# Side-chain changes in a minibinder against a TNase-like protein

The target, a TNase-like domain-containing protein from Comamonadaceae: MSFTAAVLMCLVVHVSDGDSLFARCHESDSTASWPVKIRIAEIDAPELKQNFGREAKSHLETLCLRQTAEITPVTRDQYERLVAHVRCSGTNVAQDQLSHGYAWVYTWRSRKNAALQAMQTRAQEQRVGLWSEARPQAPWNYRKQHVPYSQE

The starting design, a 66-residue minibinder: MSKKQKLFEIILLGFDMAVDKGKAKEYLKYLKENGYKDMAKKVYYVSLEEGIDDLFTDEELEKILN

The predicted pose of the binder on its target:
Amino acid sequence: MSFTAAVLMCLVVHVSDGDSLFARCHESDSTASWPVKIRIAEIDAPELKQNFGREAKSHLETLCLRQTAEITPVTRDQYERLVAHVRCSGTNVAQDQLSHGYAWVYTWRSRKNAALQAMQTRAQEQRVGLWSEARPQAPWNYRKQHVPYSQE
Amino acid sequence: MSKKQKLFEIILLGFDMAVDKGKAKEYLKYLKENGYKDMAKKVYYVSLEEGIDDLFTDEELEKILN
């Protein structure tokens, strides 16, 4: 049980996009805090220039901006970003973004989360958010079409 | 966090805010002028790898940082 990271209580100060934010987390017994960029685990939101990218960002702002969030660290990615589960005002942010059609389920490796999949399926059936489009494009496919200059 | 990592996170936050305001070029110039050229390059490429808009070509970035 000692492998589970402690829940951090952090003030959200900036939302980068629909699955990334900055929060100031206090170190134990200290008033000092620093911003940390947090990637919300298990979802992938549209890029800002992608359809619904700004809407996904705005919704996350409504949930989290200037509020204390519960941050549960999971890992660091290849860019040393903190990947974490996030709750804002008792709301699981990944679940809420999926329910409103502002993100896709993204499970790294073979991890499956049936609850998140069910939420995405329900959003698709109800055609909410990005699922209201005729041909929704996953962010990972969008990124392939907009590959940085070093690939070509 | 180390002092270097704390500085990186502060600068990365500033860059994200600058991008939101259409001031990315000015922010990178500010970092270069204040002796943070290497950090400015790192922040830009980390942001680009995160799937954000391709703001500058390599040539444009070098012109901004020179």

The target site combined strands bearing His14, Phe22, Trp34, Pro35, Lys37 and Arg81, helices bearing Lys57 and Tyr142, and loops that included Glu27, Lys49 and His146 to Ser150. All structures and binding outcomes below were computed, and none was measured.

## 1. Leu13Lys/Gly51Tyr

The Leu13Lys/Gly51Tyr mutant looked, in prediction, like a worse binder than the start. It put a charge on binder helix 1 and a ring in a loop, but neither design had a reliable pose to explain the result. The start remained the working design.

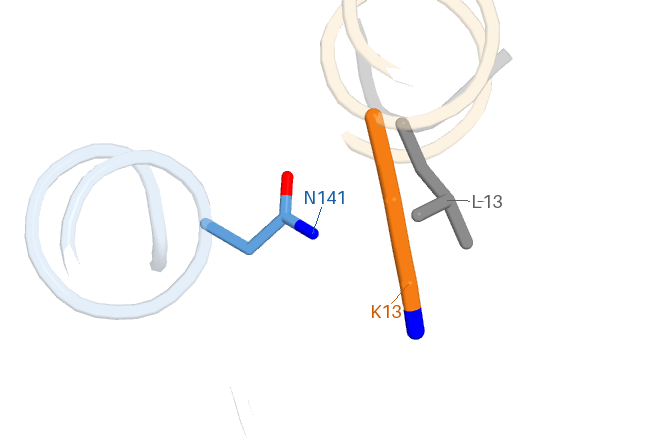
Leu13Lys near target Asn141, with the old binder laid onto the new pose (old side chain gray, new orange, target blue). Here and below, any dashes link polar atoms that lie close in one sampled model; the text follows the consensus of the predictions, so the two can differ.

## 2. Glu9Gln/Asp53Glu

Relative to the start, Glu9Gln/Asp53Glu was predicted to bind far better. A definite pose emerged, in which binder Gln9 hydrogen-bonded to the backbone of target Lys37 and Glu80. An amide can donate such bonds, whereas a carboxylate cannot. Binder Glu53, in a loop, hydrogen-bonded to target Tyr142 and lay against it and His146. Either change could have been responsible, and both entered the working design.

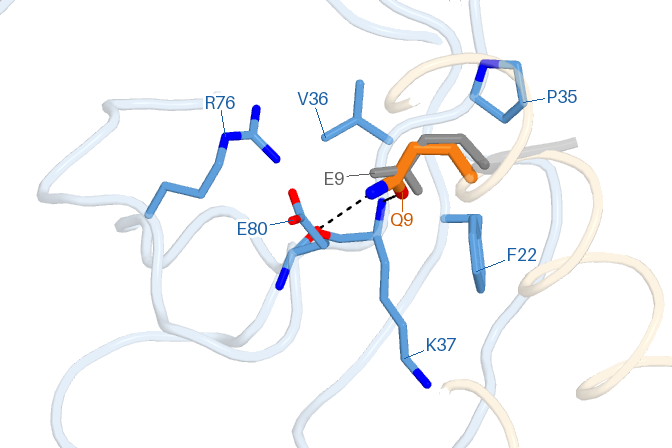
Glu9Gln among target Phe22, Pro35, Lys37 and Glu80.

## 3. Leu13Trp

Following Leu13Trp, the target was expected to be bound far worse than by the working design. Binder Leu13 had nestled against target His14, Phe22 and Pro35, and the mutant had no reliable pose. The indole was probably too bulky for this patch, and leucine stayed.

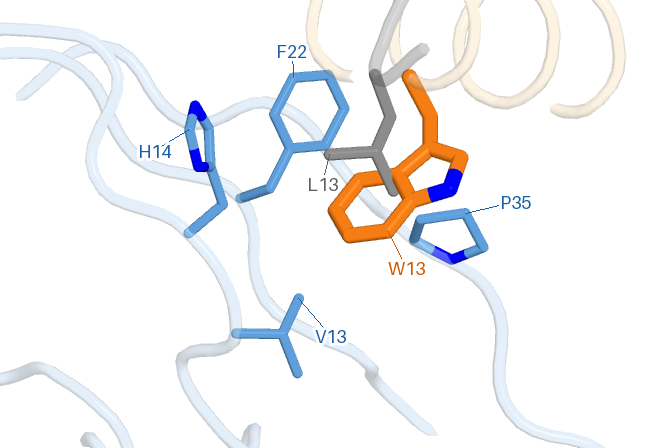
Leu13Trp beside target Val13, His14, Phe22 and Pro35.

## 4. Leu13Pro/Glu53Asp

After Leu13Pro/Glu53Asp, the modelled binder held the target far more loosely. In a different pose, binder Pro13 made no lasting contact, while Asp53 exchanged target Tyr142 and His146 for a backbone hydrogen bond to Arg135. Proline may have distorted helix 1, though its effect was not isolated. Neither change was kept.

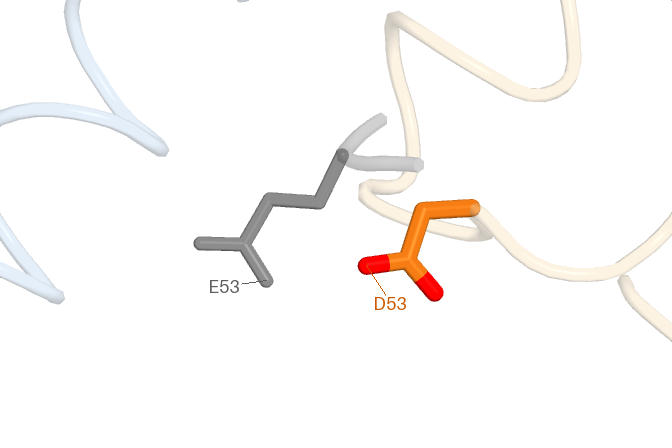
Glu53Asp, with the old binder laid onto the new pose and no target residue close enough to draw.

## 5. Lys42Thr

Under Lys42Thr, predicted affinity held about steady. Binder Lys42, on helix 3, had formed a salt bridge with target Glu80, whereas threonine only grazed Tyr79. The pose shifted, and new contacts from binder Met1 and Gln5 may have offset losses here and at binder Phe8 and Glu49. The working design retained lysine.

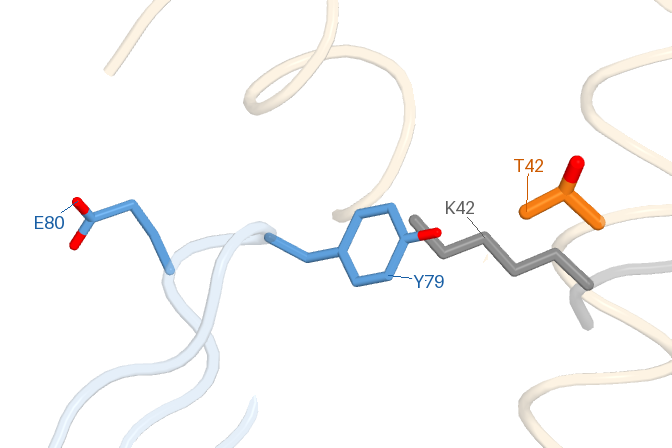
Lys42Thr beside target Tyr79 and Glu80.

## 6. Asp20Asn

The Asp20Asn mutant looked like a far worse binder in the prediction. Binder Asp20, on helix 1, had paired with target Lys57, while asparagine only brushed Lys57, His14 and Leu48. Since the two side chains are similar in size, the lost charge was the likely cause. Aspartate stayed.

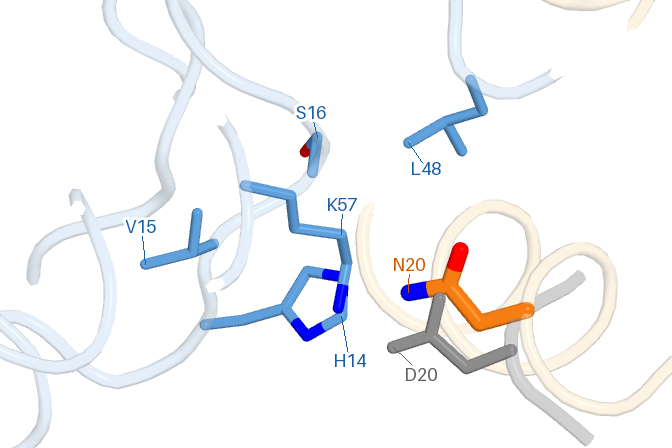
Asp20Asn near target His14, Leu48 and Lys57.

## 7. Leu13Arg/Lys42Gly

Relative to the working design, Leu13Arg/Lys42Gly was predicted to bind far worse and was dropped. No dependable pose remained. Binder position 42 had tolerated threonine, so a charge against target Phe22 and Pro35 was a plausible cause, although glycine could also have weakened helix 3.

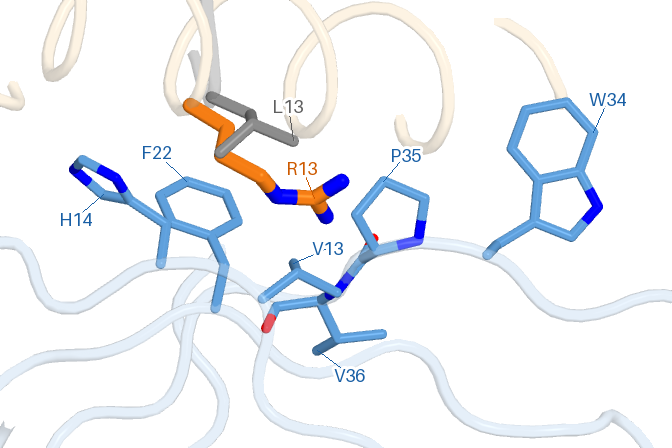
Leu13Arg laid onto the earlier pose, near target His14, Phe22 and Pro35.

## 8. Asp16Glu

Following Asp16Glu, the target was expected to be bound better. On helix 1, binder Glu16 preserved the hydrogen bond to target Ser16, the packing against Phe22 and the salt bridge with Lys37. It also reached target His14, adding packing and a hydrogen bond. The extra methylene apparently improved the fit, even though some contacts elsewhere, including the salt bridge from binder Lys42, disappeared. Glu16 joined the working design.

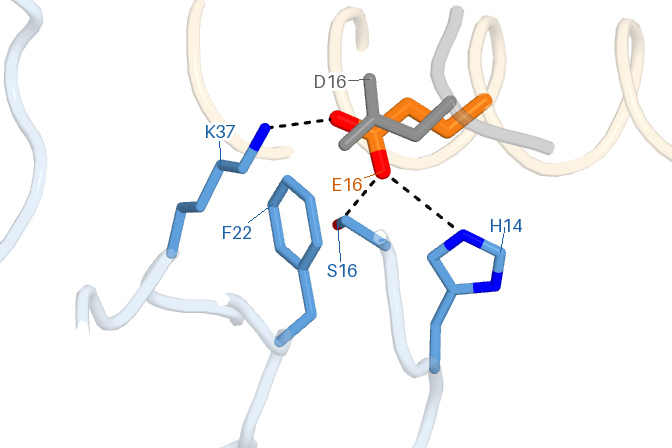
Asp16Glu among target His14, Ser16, Phe22 and Lys37.

## 9. Lys6Ser

After Lys6Ser, the binder was predicted to hold on far more loosely. Binder Lys6, early in helix 1, had formed a salt bridge with target Glu27 and rested against Trp34. Serine scarcely reached Trp34, which suggested that both charge and length mattered. Lysine was retained.

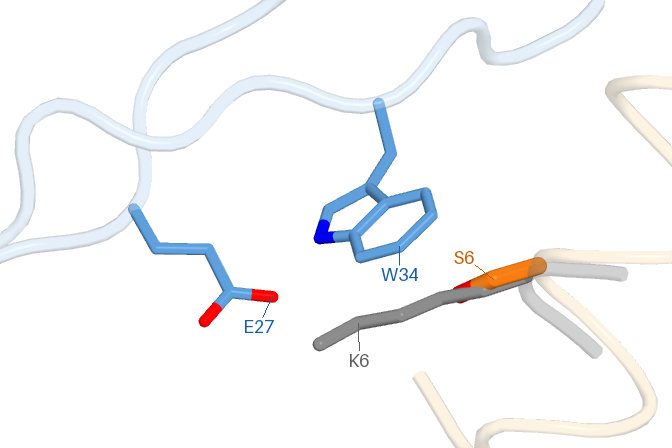
Lys6Ser beside target Glu27 and Trp34.

## 10. Leu13Lys/Asp20Lys

Under Leu13Lys/Asp20Lys, computed affinity fell sharply, and no reliable pose was found. In the earlier pose, one new lysine would have met the largely nonpolar patch around target Phe22, and the other the like charge of target Lys57. Both were plausible penalties, and neither change was kept.

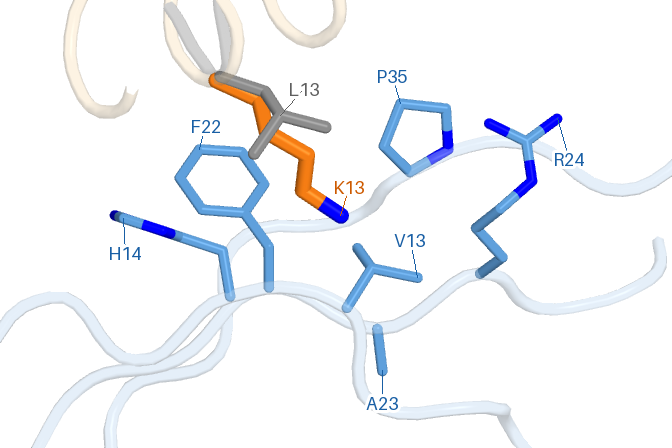
Leu13Lys laid onto the earlier pose, near target His14, Phe22 and Pro35.

## 11. Ile10His/Glu16Asp

The Ile10His/Glu16Asp mutant was modelled as a far worse binder and was set aside. Binder His10 lay against target Trp34 and Pro35 as isoleucine had, while Asp16 lost the hydrogen bond to target His14. These contacts hardly explained so large a fall. Polar histidine may have suited its neighbours poorly, adding to the cost of the shorter acid.

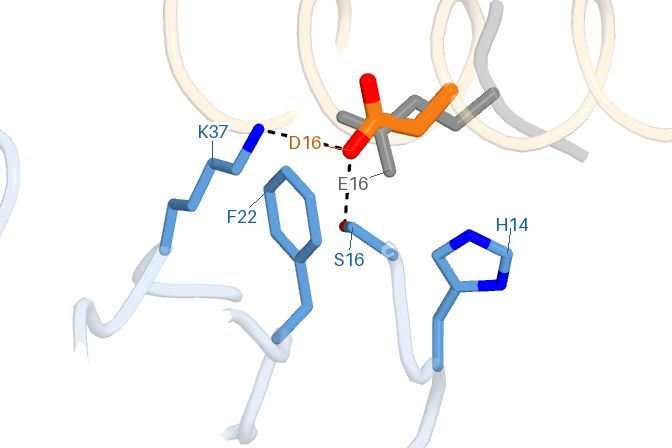
Glu16Asp among target His14, Ser16, Phe22 and Lys37.

## 12. Phe8Leu/Glu49Ser

Compared with the working design, Phe8Leu/Glu49Ser was expected to bind far worse. Binder Phe8 had leaned on target Glu80, and binder Glu49 had just grazed target Tyr79. Such modest contacts did not explain why the mutant lacked a dependable pose. Both original residues stayed.

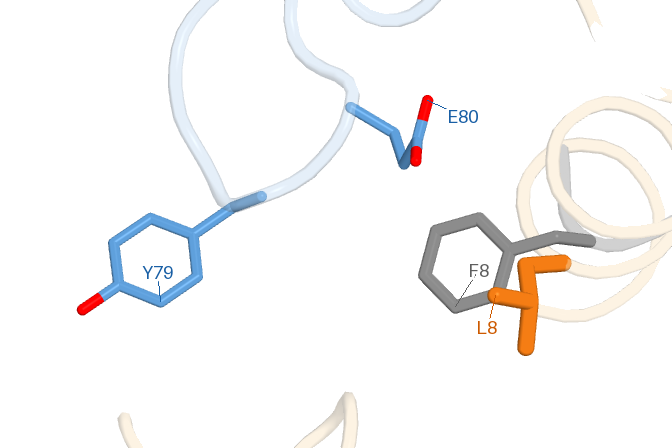
Phe8Leu laid onto the earlier pose, beside target Tyr79 and Glu80.

## 13. Glu53Trp/Phe56Pro

Following Glu53Trp/Phe56Pro, the target was predicted to be bound better. Binder Glu53 had by then no stable target contact, whereas Trp53 hydrogen-bonded to target Glu47 and packed among Glu47, Lys49, Tyr142, His146, Val147 and Pro148. An indole offers both a broad surface and a hydrogen-bond donor. Binder position 56 only skimmed target Tyr149, before and after.

Nearby, binder Asp54 gained a salt bridge with target Lys49 and a backbone hydrogen bond with Pro148. Binder Leu48 met target Tyr149, while binder Glu16 lost target His14. The contacts pointed to tryptophan, but proline may have shaped the loop, and the two were not separated. Both entered the working design.

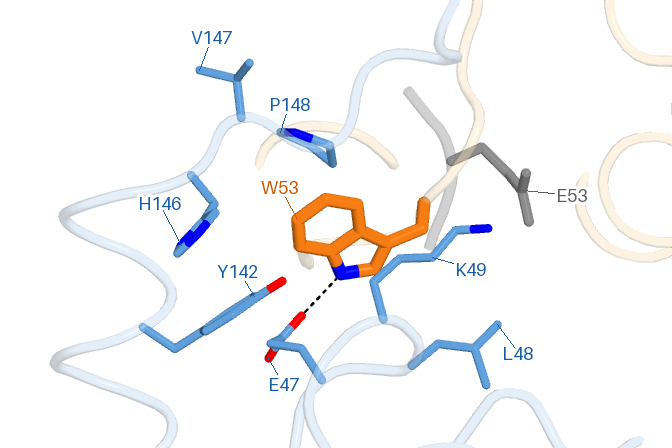
Glu53Trp among target Glu47, Lys49, Tyr142, His146 and Pro148.

## 14. Glu50Arg/Asp54Gly

After Glu50Arg/Asp54Gly, the modelled grip on the target was far looser, with no reliable pose. Binder Glu50, on helix 3, had formed salt bridges with target Lys37 and Arg81, which would probably repel arginine. Glycine also removed the loop's partner for target Lys49. Neither change was kept.

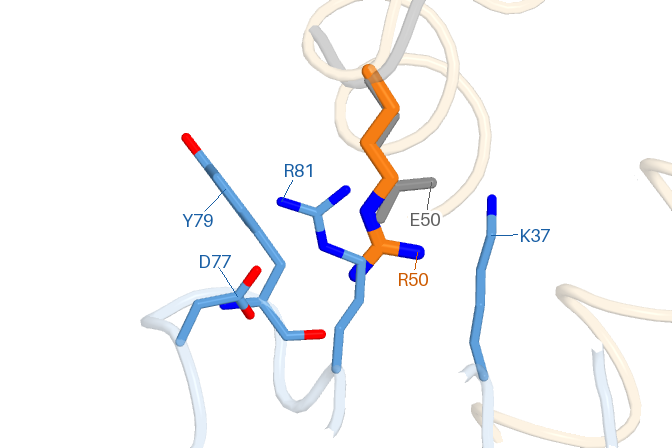
Glu50Arg laid onto the earlier pose, near target Lys37 and Arg81.

## 15. Leu13His/Glu16Gly

Under Leu13His/Glu16Gly, predicted affinity dropped steeply, and the binder could not be placed with confidence. Both original side chains had touched target Phe22, and the glutamate had also engaged target Ser16 and Lys37. The changes probably undermined adjacent turns of the binding helix, and both were discarded.

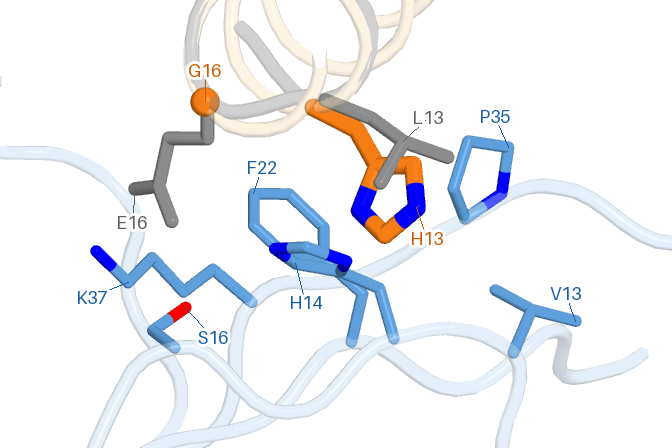
Leu13His/Glu16Gly laid onto the earlier pose, near target His14, Ser16, Phe22 and Lys37.

## 16. Asp54Arg/Thr57Leu

The Asp54Arg/Thr57Leu mutant looked, as computed, like a far worse binder and had no dependable pose. Arginine replaced the acid facing target Lys49, probably turning attraction into repulsion. Binder Thr57 had rested against target Tyr149, but leucine's share of the loss was unknown. The working design stood.

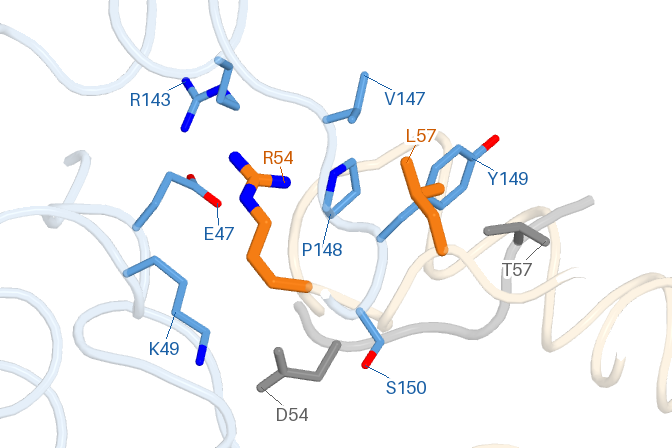
Asp54Arg/Thr57Leu laid onto the earlier pose, near target Lys49, Pro148 and Tyr149.

## 17. Asp20Phe/Leu48Phe

Relative to the working design, Asp20Phe/Leu48Phe was predicted to bind far worse, and no trustworthy pose remained. Losing the charge opposite target Lys57 had already been costly with asparagine. A ring at binder position 48, on helix 3, may also have crowded target Pro148 and Tyr149. Neither change was carried forward.

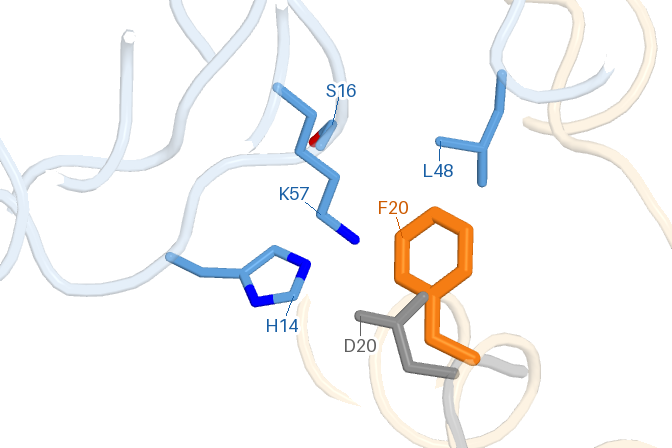
Asp20Phe laid onto the earlier pose, near target His14, Leu48 and Lys57.

## 18. Phe8His/Leu13Glu

Following Phe8His/Leu13Glu, the target was expected to be bound far worse, and the pose was uncertain. Binder Phe8 had only brushed target Tyr79 and Glu80 in this working design. A carboxylate against target Phe22 and Pro35 seemed the likelier problem, though it was not tested alone. Both changes were dropped.

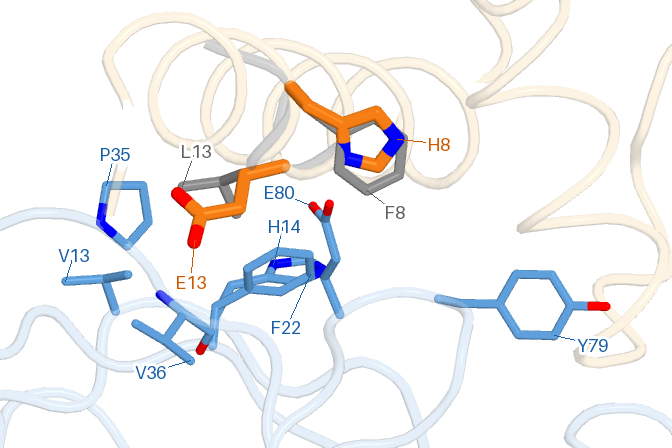
Phe8His/Leu13Glu laid onto the earlier pose, near target Phe22, Pro35, Tyr79 and Glu80.

## What this target wants from a binder

The best design carried Glu9Gln/Asp16Glu/Asp53Trp/Phe56Pro and was predicted to bind far better than the start, with a confidently modelled interface.

Its sequence: MSKKQKLFQIILLGFEMAVDKGKAKEYLKYLKENGYKDMAKKVYYVSLEEGIWDLPTDEELEKILN

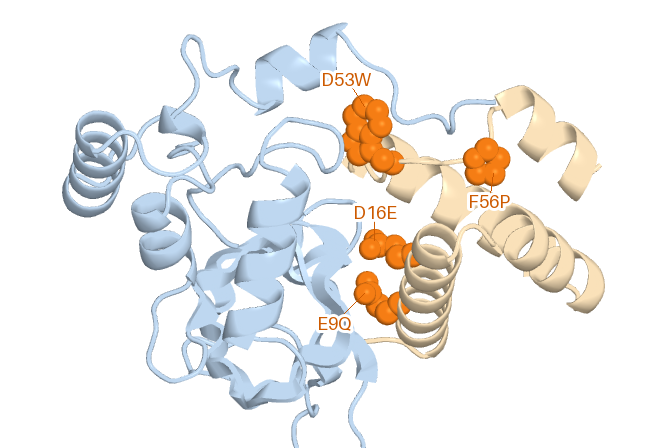
The final complex, with the target pale blue, the binder pale orange and side chains that differ from the start as orange spheres.

Along binder helix 1, the predictions favored a medium-sized nonpolar side chain, Leu13, against target His14, Phe22 and Pro35. They also favored complementary charges around it: binder Lys6 for target Glu27, the longer acid Glu16 for target Lys37 and Ser16, and Asp20 for target Lys57. Single changes supported each of these.

Paired changes gave less certain support to binder Gln9 as a donor to the target backbone, Ile10 against target Trp34, and the acids Glu50 and Asp54 facing target Lys37, Arg81 and Lys49. In the binder loop, the predictions favored the large aromatic Trp53 between target Glu47 and Tyr142, accompanied by Pro56.

Binder Lys42 appeared replaceable, at least by threonine. The predictions disfavored removing the charge at binder position 6 or 20, along with every mutant that put tryptophan, proline, histidine or a charge at position 13, or a positive side chain in place of the acids at 20, 50 or 54.